# Side chains at a minibinder interface with an RNA polymerase subunit

The target was a DNA-directed RNA polymerase subunit from Pentapetalae, or possibly one domain of it.

Target sequence: MFFHIVLERNMQLHPRHFGRDLRDKLVTKLMKDVEGTCSGRHGFIVAITGIENVGKGLIRDGTGFVTFPVKYQCVVFRPFKGEILEAVVTMVNKMGFFAEAGPVQIFVSNHVSTIYFLSLLFYL

Starting binder, the first parent: MKRVKIDLEFTESGDIFVFQDKDGKPTVVLVEVEGDEIDLIQVEIESDEQLIEALLDPEKRKELKVIEDNN

Modelled complex:
Amino acid sequence: MFFHIVLERNMQLHPRHFGRDLRDKLVTKLMKDVEGTCSGRHGFIVAITGIENVGKGLIRDGTGFVTFPVKYQCVVFRPFKGEILEAVVTMVNKMGFFAEAGPVQIFVSNHVSTIYFLSLLFYL
Amino acid sequence: MKRVKIDLEFTESGDIFVFQDKDGKPTVVLVEVEGDEIDLIQVEIESDEQLIEALLDPEKRKELKVIEDNN
């Protein structure tokens, strides 16, 4: 299922990036760092939808970098056992298939799930 | 285009999923099932050969290095 949740991340930024656009630079760095990654409890982070809060920066000893605690809003994909995903198949072979479930592409392996075989990724 | 319904009833702990973003970079995850919940654990894949091996052999998945998020 897809969920809209708030997560928190400590974001490091060098002072050379400080200025009127600090918030925009934090958003850009956050998108680069977390979109397309997994958070074990929250699932696959599909997209950032906003910034809820930027905390006070803390200077790290010896490096000059500043750490900002950032709370951000995102859409995550978290699968549940027994869930039925409606998807569009994008590619099929004997080892498995790729499908698009909304904004997410998933490869399902037959070898792993005991029904179909895997590996369009390796064909490339 | 073919539409399908993917039934996650057959998903078990140790299963492996591969997510792809629009840039074609894969995010490889191990599945951990606890009751009705599925946790996704991102793993490091160093080569295409390692990924193939992990996809085909569940015992090789246990050797994969977990990637911590939020650090």

Every structure and effect described here was computed by prediction, not measured.

## The strand edge and the patch around target P79

The first mutant swapped I to S at position 6, T to I at position 27 and I to T at position 38. Binder I6 had touched target F97 and V108, T27 target G36 and F44, and I38 target P79, F80 and K81. Against the target, this variant was predicted to perform far worse than the parent. No reliable pose emerged, possibly because small polar groups left two hydrophobic patches uncovered.

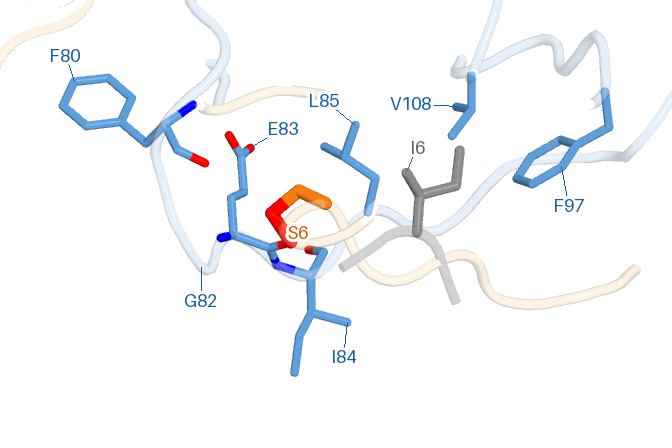
I to S at position 6, with the old side chain gray, the new one orange and target residues, including L85, F97 and V108, blue. Here and below, any dashes link polar atoms that lie close in one sampled model; the discussion ignores those that don't recur across predictions.

Next came M to F at position 1, beside target V88, and D to W at position 15, which lacked a steady partner. Once these swaps were made, the modelled interaction was preserved, and the parent stayed. F1 still touched target V88 and W15 reached target V112 and Y116, but the pose shifted and binder E37 lost its salt bridge to target R78. Gains and losses may have cancelled.

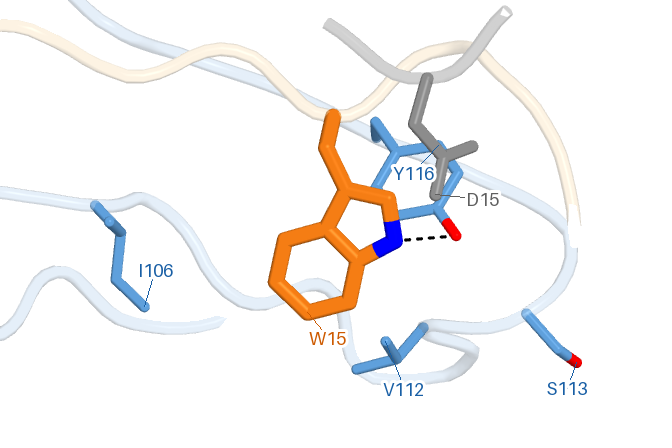
D to W at position 15, with target I106, V112 and Y116.

L to Y at position 8 was paired with L to K at position 51. Loop residue L8 had nestled among target P79, F80, E83 and L85, while helical L51 made no lasting contact. According to the prediction, the pair made the binder worse at holding the target. Its placement was uncertain. Tyrosine may have crowded the site, or lysine unsettled the binder's fold.

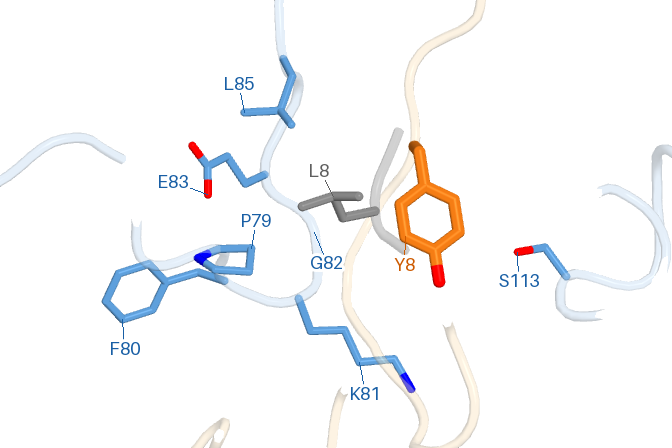
L to Y at position 8, overlaid on the parent's pose, with target P79, F80, E83 and L85.

Another mutant carried L to Q at position 40 and R to W at position 61. Only L40, on the fourth strand, had steady contacts, with target C38, G43 and P79. This form was expected to grip far less tightly. It could not be placed confidently, and the cost of burying a polar amide was one plausible cause.

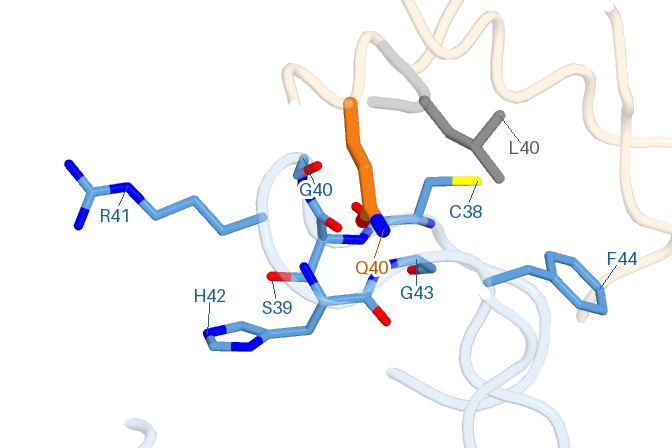
L to Q at position 40, overlaid on the parent's pose, with target C38, G43 and F44.

I to W at position 6 came with D to N at position 36. First-strand I6 had rested on target F97 and V108 and paired backbones with target L85, while D36 paired with target K81. In the model, this variant performed far better and became the parent. Both backbone hydrogen bonds survived, and W6 spread across target L85, F97, I106, V108 and F122. The broad indole probably covered this hydrophobic surface more fully, although removing the charge at position 36 may also have mattered.

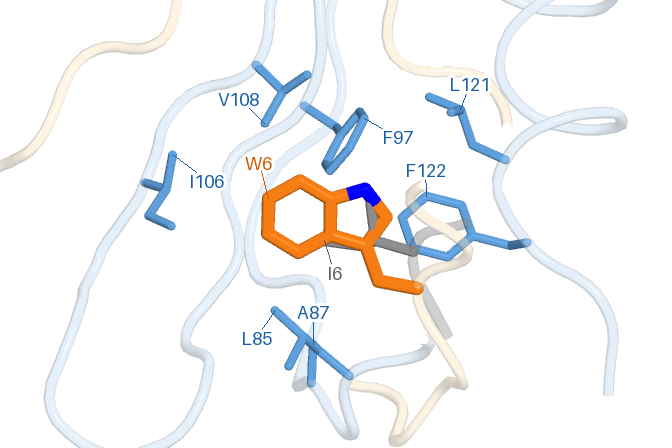
I to W at position 6, with target L85, F97, I106, V108 and F122.

The next swaps were D to N at position 7 and L to F at position 8. D7 had contacted target I84 and L121, and L8 target P79, E83 and L85. With both made, the predicted interaction was severely undermined. N7 reached target Y116 and F8 target F77, but contacts with target T90, S109 and H111 vanished elsewhere. As with tyrosine, a ring at position 8 may have been too bulky.

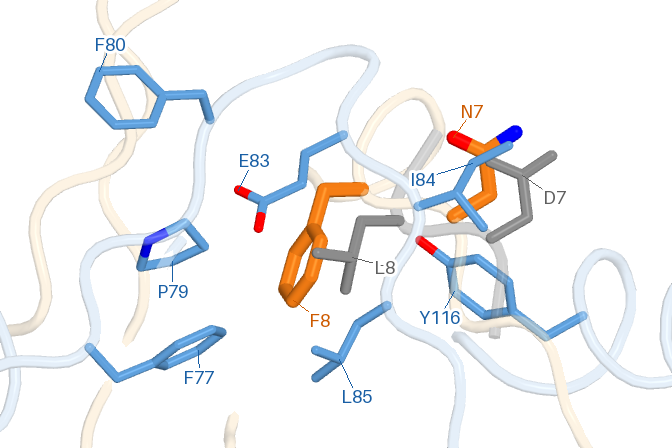
L to F at position 8 and D to N at position 7, with target F77, P79, I84 and Y116.

## The second strand and its neighbours

V to A at position 18 accompanied E to M at position 37. V18 had lain against target F107 and bonded to its backbone, while E37 bridged to target R78 and touched F80. The prediction made this binder worse at holding the target. Both new residues only grazed the surface, suggesting a cost from lost strand pairing, lost charge pairing or both.

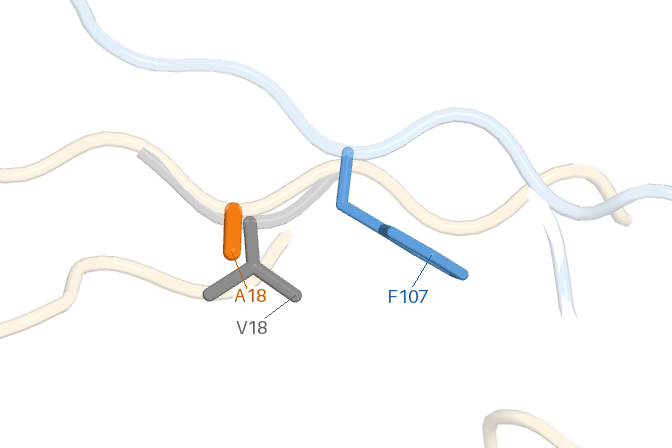
V to A at position 18, with target F107.

D to H at position 15 was combined with V to L at position 29. In this parent, D15 had hydrogen-bonded to target H111, and V29 had touched target C38. The resulting form was predicted to grip far less tightly. Without a dependable pose, a lost hydrogen bond could not be distinguished from crowding by leucine.

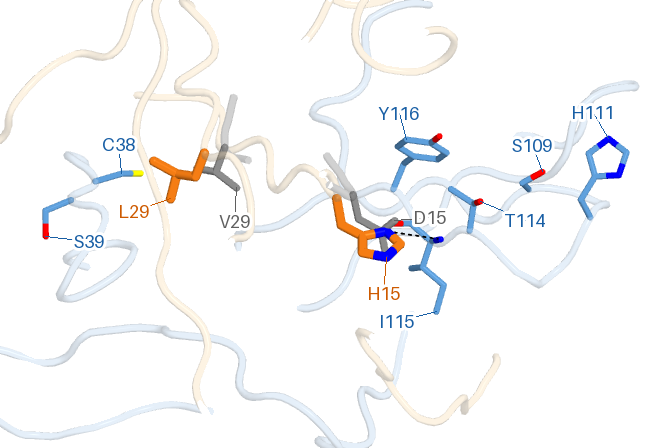
D to H at position 15 and V to L at position 29, with target H111 and C38.

Two swaps shared the second strand: F to W at position 17 and Q to K at position 20. F17 had touched target I106 and V108, and Q20 target F98 and the Q105 backbone. Against the target, this mutant was computed to perform better, and it became the parent. W17 covered target P79, V104 and I106, while K20 paired backbones with target P103. The larger ring may have favored a new strand alignment, though neither swap was tested alone.

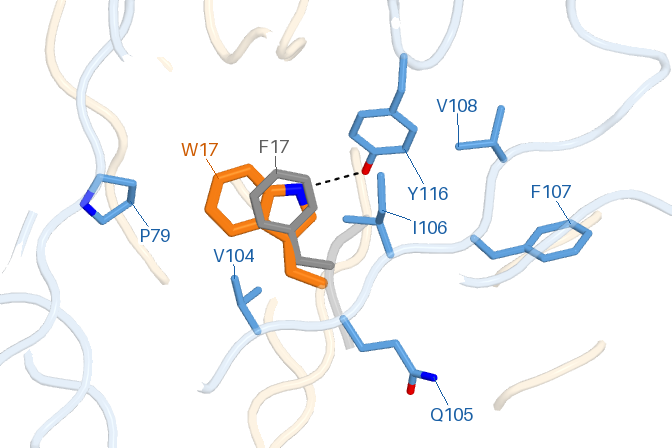
F to W at position 17, with target P79, V104, I106 and V108.

F to K at position 19 came with E to H at position 37. F19 had sat among target F44, F77, P103 and V104, and E37 had paired with target R78. Once the swaps were made, the modelled interaction was greatly weakened, leaving no trustworthy pose. A charge in that hydrophobic cluster was probably costly, and histidine could not supply glutamate's negative charge.

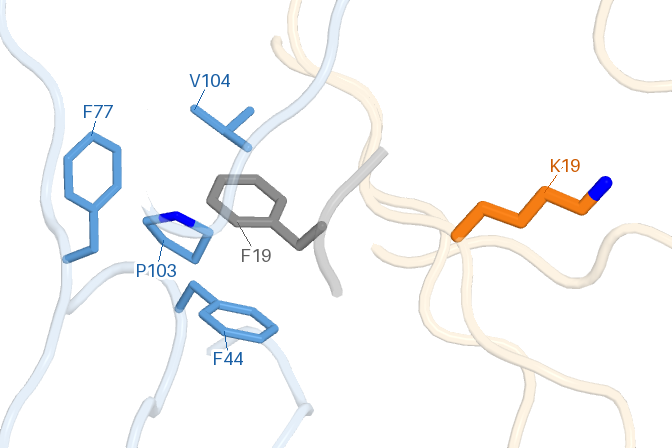
F to K at position 19, overlaid on the parent's pose, with target F44, F77, P103 and V104.

A triple mutant swapped I to L at position 16, N to H at position 36 and I to K at position 38. I16 had no regular partner, N36 bonded to the target K81 backbone, and I38 leaned on target P79, F80 and K81. By prediction, this binder was far worse at holding the target. Its pose was unresolved, but K38 may have sacrificed packing while bringing like charges together near target K81.

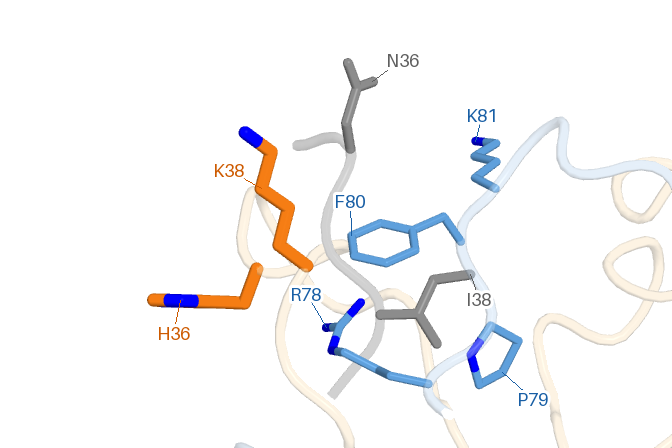
I to K at position 38 and N to H at position 36, with target R78, P79, F80 and K81.

Then came D to N at position 7, V to I at position 18 and D to N at position 39. D7 had touched target I84, V18 had paired backbones with target Q105, and D39 had brushed target G40. This form was expected to grip more tightly and became the parent. N7 and I18 kept the same partners, and N39 skimmed target R41, so the contacts did not explain the gain.

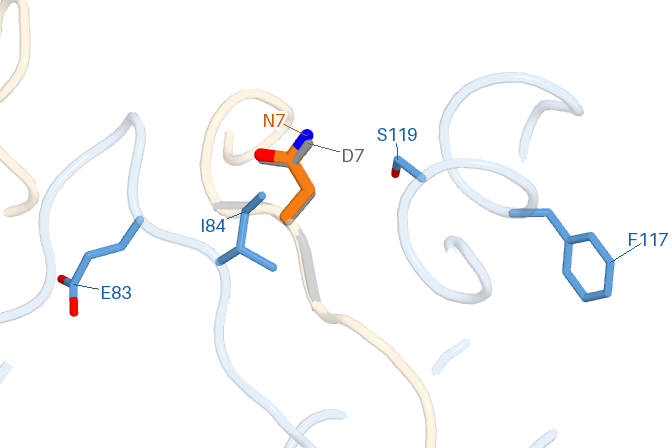
D to N at position 7, with target E83, I84, F117 and S119.

## The hydrophobic face and its rim

W to I at position 6 was paired with K to R at position 20. W6 now lay against target L85, A101, V104, I106 and L120, and K20 bonded to the target P103 backbone. The variant's predicted performance was on par with the parent, which was retained. I6 kept its backbone bond but packed only against target A87, while R20 added a hydrogen bond to target Q105. That bond may have offset the lost packing, or tryptophan mattered less in this background.

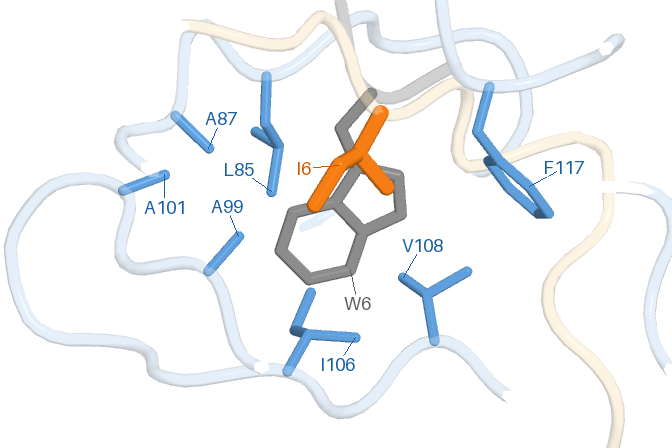
W to I at position 6, with target L85, A87, A101 and I106.

Starting from those same contacts, another mutant swapped W to L at position 6 and K to V at position 20. With these in place, the computed interaction was undermined. L6 touched target A87 and F97, and V20 met target F44 and V104 but lost the backbone bond. Binder W17 also left target P79 and V104. Since a smaller residue at position 6 had just been tolerated, a displaced second strand seemed a plausible cause.

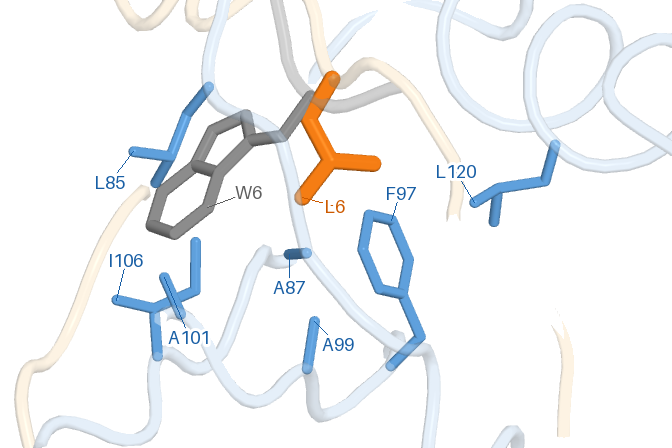
W to L at position 6, with target L85, A87, F97 and L120.

K to R at position 2 joined E to D at position 37 and D to L at position 69. K2 had contacted target V89, E37 target R78, and D69 target S39 and G40. According to the prediction, the binder was no better or worse at holding the target, so the parent stayed. R2 and D37 kept their partners, probably because their chemistry was conserved, while L69 traded a hydrogen bond for packing against target C38.

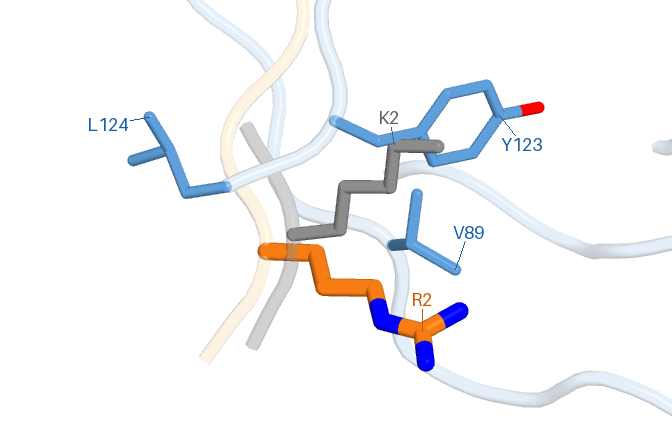
K to R at position 2, with target V89, Y123 and L124.

D to M at position 21 accompanied Q to I at position 42. D21 had scarcely reached target G36 and F44, whereas Q42 hydrogen-bonded to the target C38 backbone. This form gripped less tightly in the model. M21 gained target F44, V46, P103 and V104, but I42 merely rested on target C38, and binder W6 lost target A101 and V104. The added hydrophobic contact apparently did not repay the lost bond and rearranged packing.

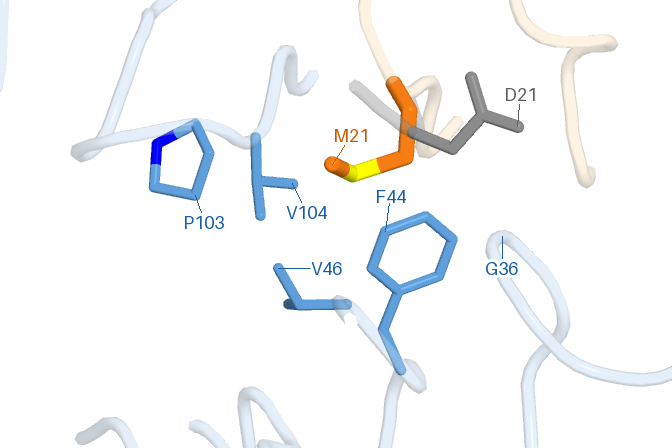
D to M at position 21, with target F44, V46, P103 and V104.

W to I at position 6 was also combined with F to D at position 10 and W to F at position 17. Both tryptophans had touched target V104 and I106, and F10 target I115 and S119. Against the target, this variant was predicted to perform worse than the parent. I6 packed only against target F97 and F17 against target I106, while D10 hardly reached target H111. Shrinking three aromatic side chains together probably removed too much nonpolar surface.

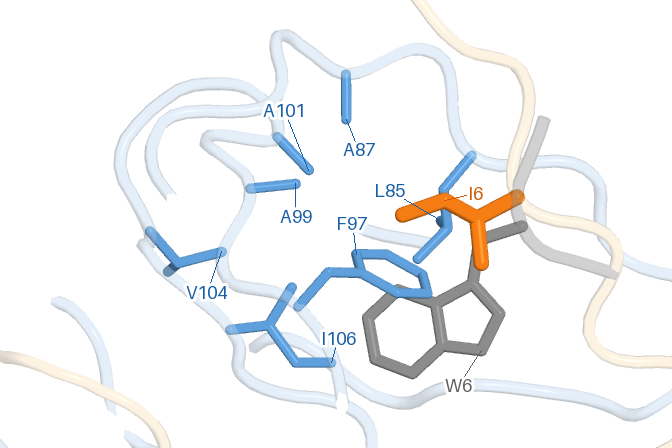
W to I at position 6, with target L85, F97, V104 and I106.

## What the target wanted

The best design, predicted to bind far better than the start, carried W6, N7, W17, I18, K20, N36 and N39.

Its sequence: MKRVKWNLEFTESGDIWIFKDKDGKPTVVLVEVEGNEINLIQVEIESDEQLIEALLDPEKRKELKVIEDNN

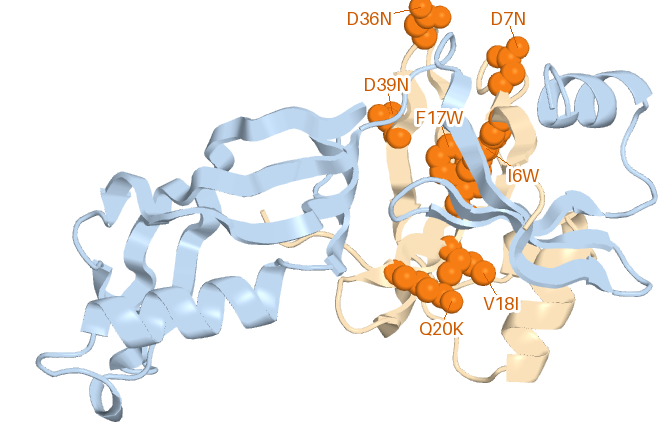
The final complex, with the target pale blue, the binder pale orange and side chains that differ from the start as orange spheres.

The predictions favored backbone pairing along two stretches: binder positions 2, 4, 6 and 8 with target V89, A87, L85 and E83, and positions 18 and 20 with target Q105 and P103. They also favored large aromatics at binder positions 6, 17 and 19 over the hydrophobic face around target V104, although I6 served equally well alongside R20. Around target P79, the preferred binder residues were aliphatic: L8, I38 and L40. At the rim, the best designs kept an acid at position 37 for target R78, and Q42 as a hydrogen-bond donor to target C38.

Because swaps always came in groups, individual preferences remained inferences. The changes the predictions argued against were rings at position 8, polar or charged residues at positions 6, 19, 38 and 40, and swaps that disturbed the second strand's pairing, as seen in the mutants carrying A18 or V20.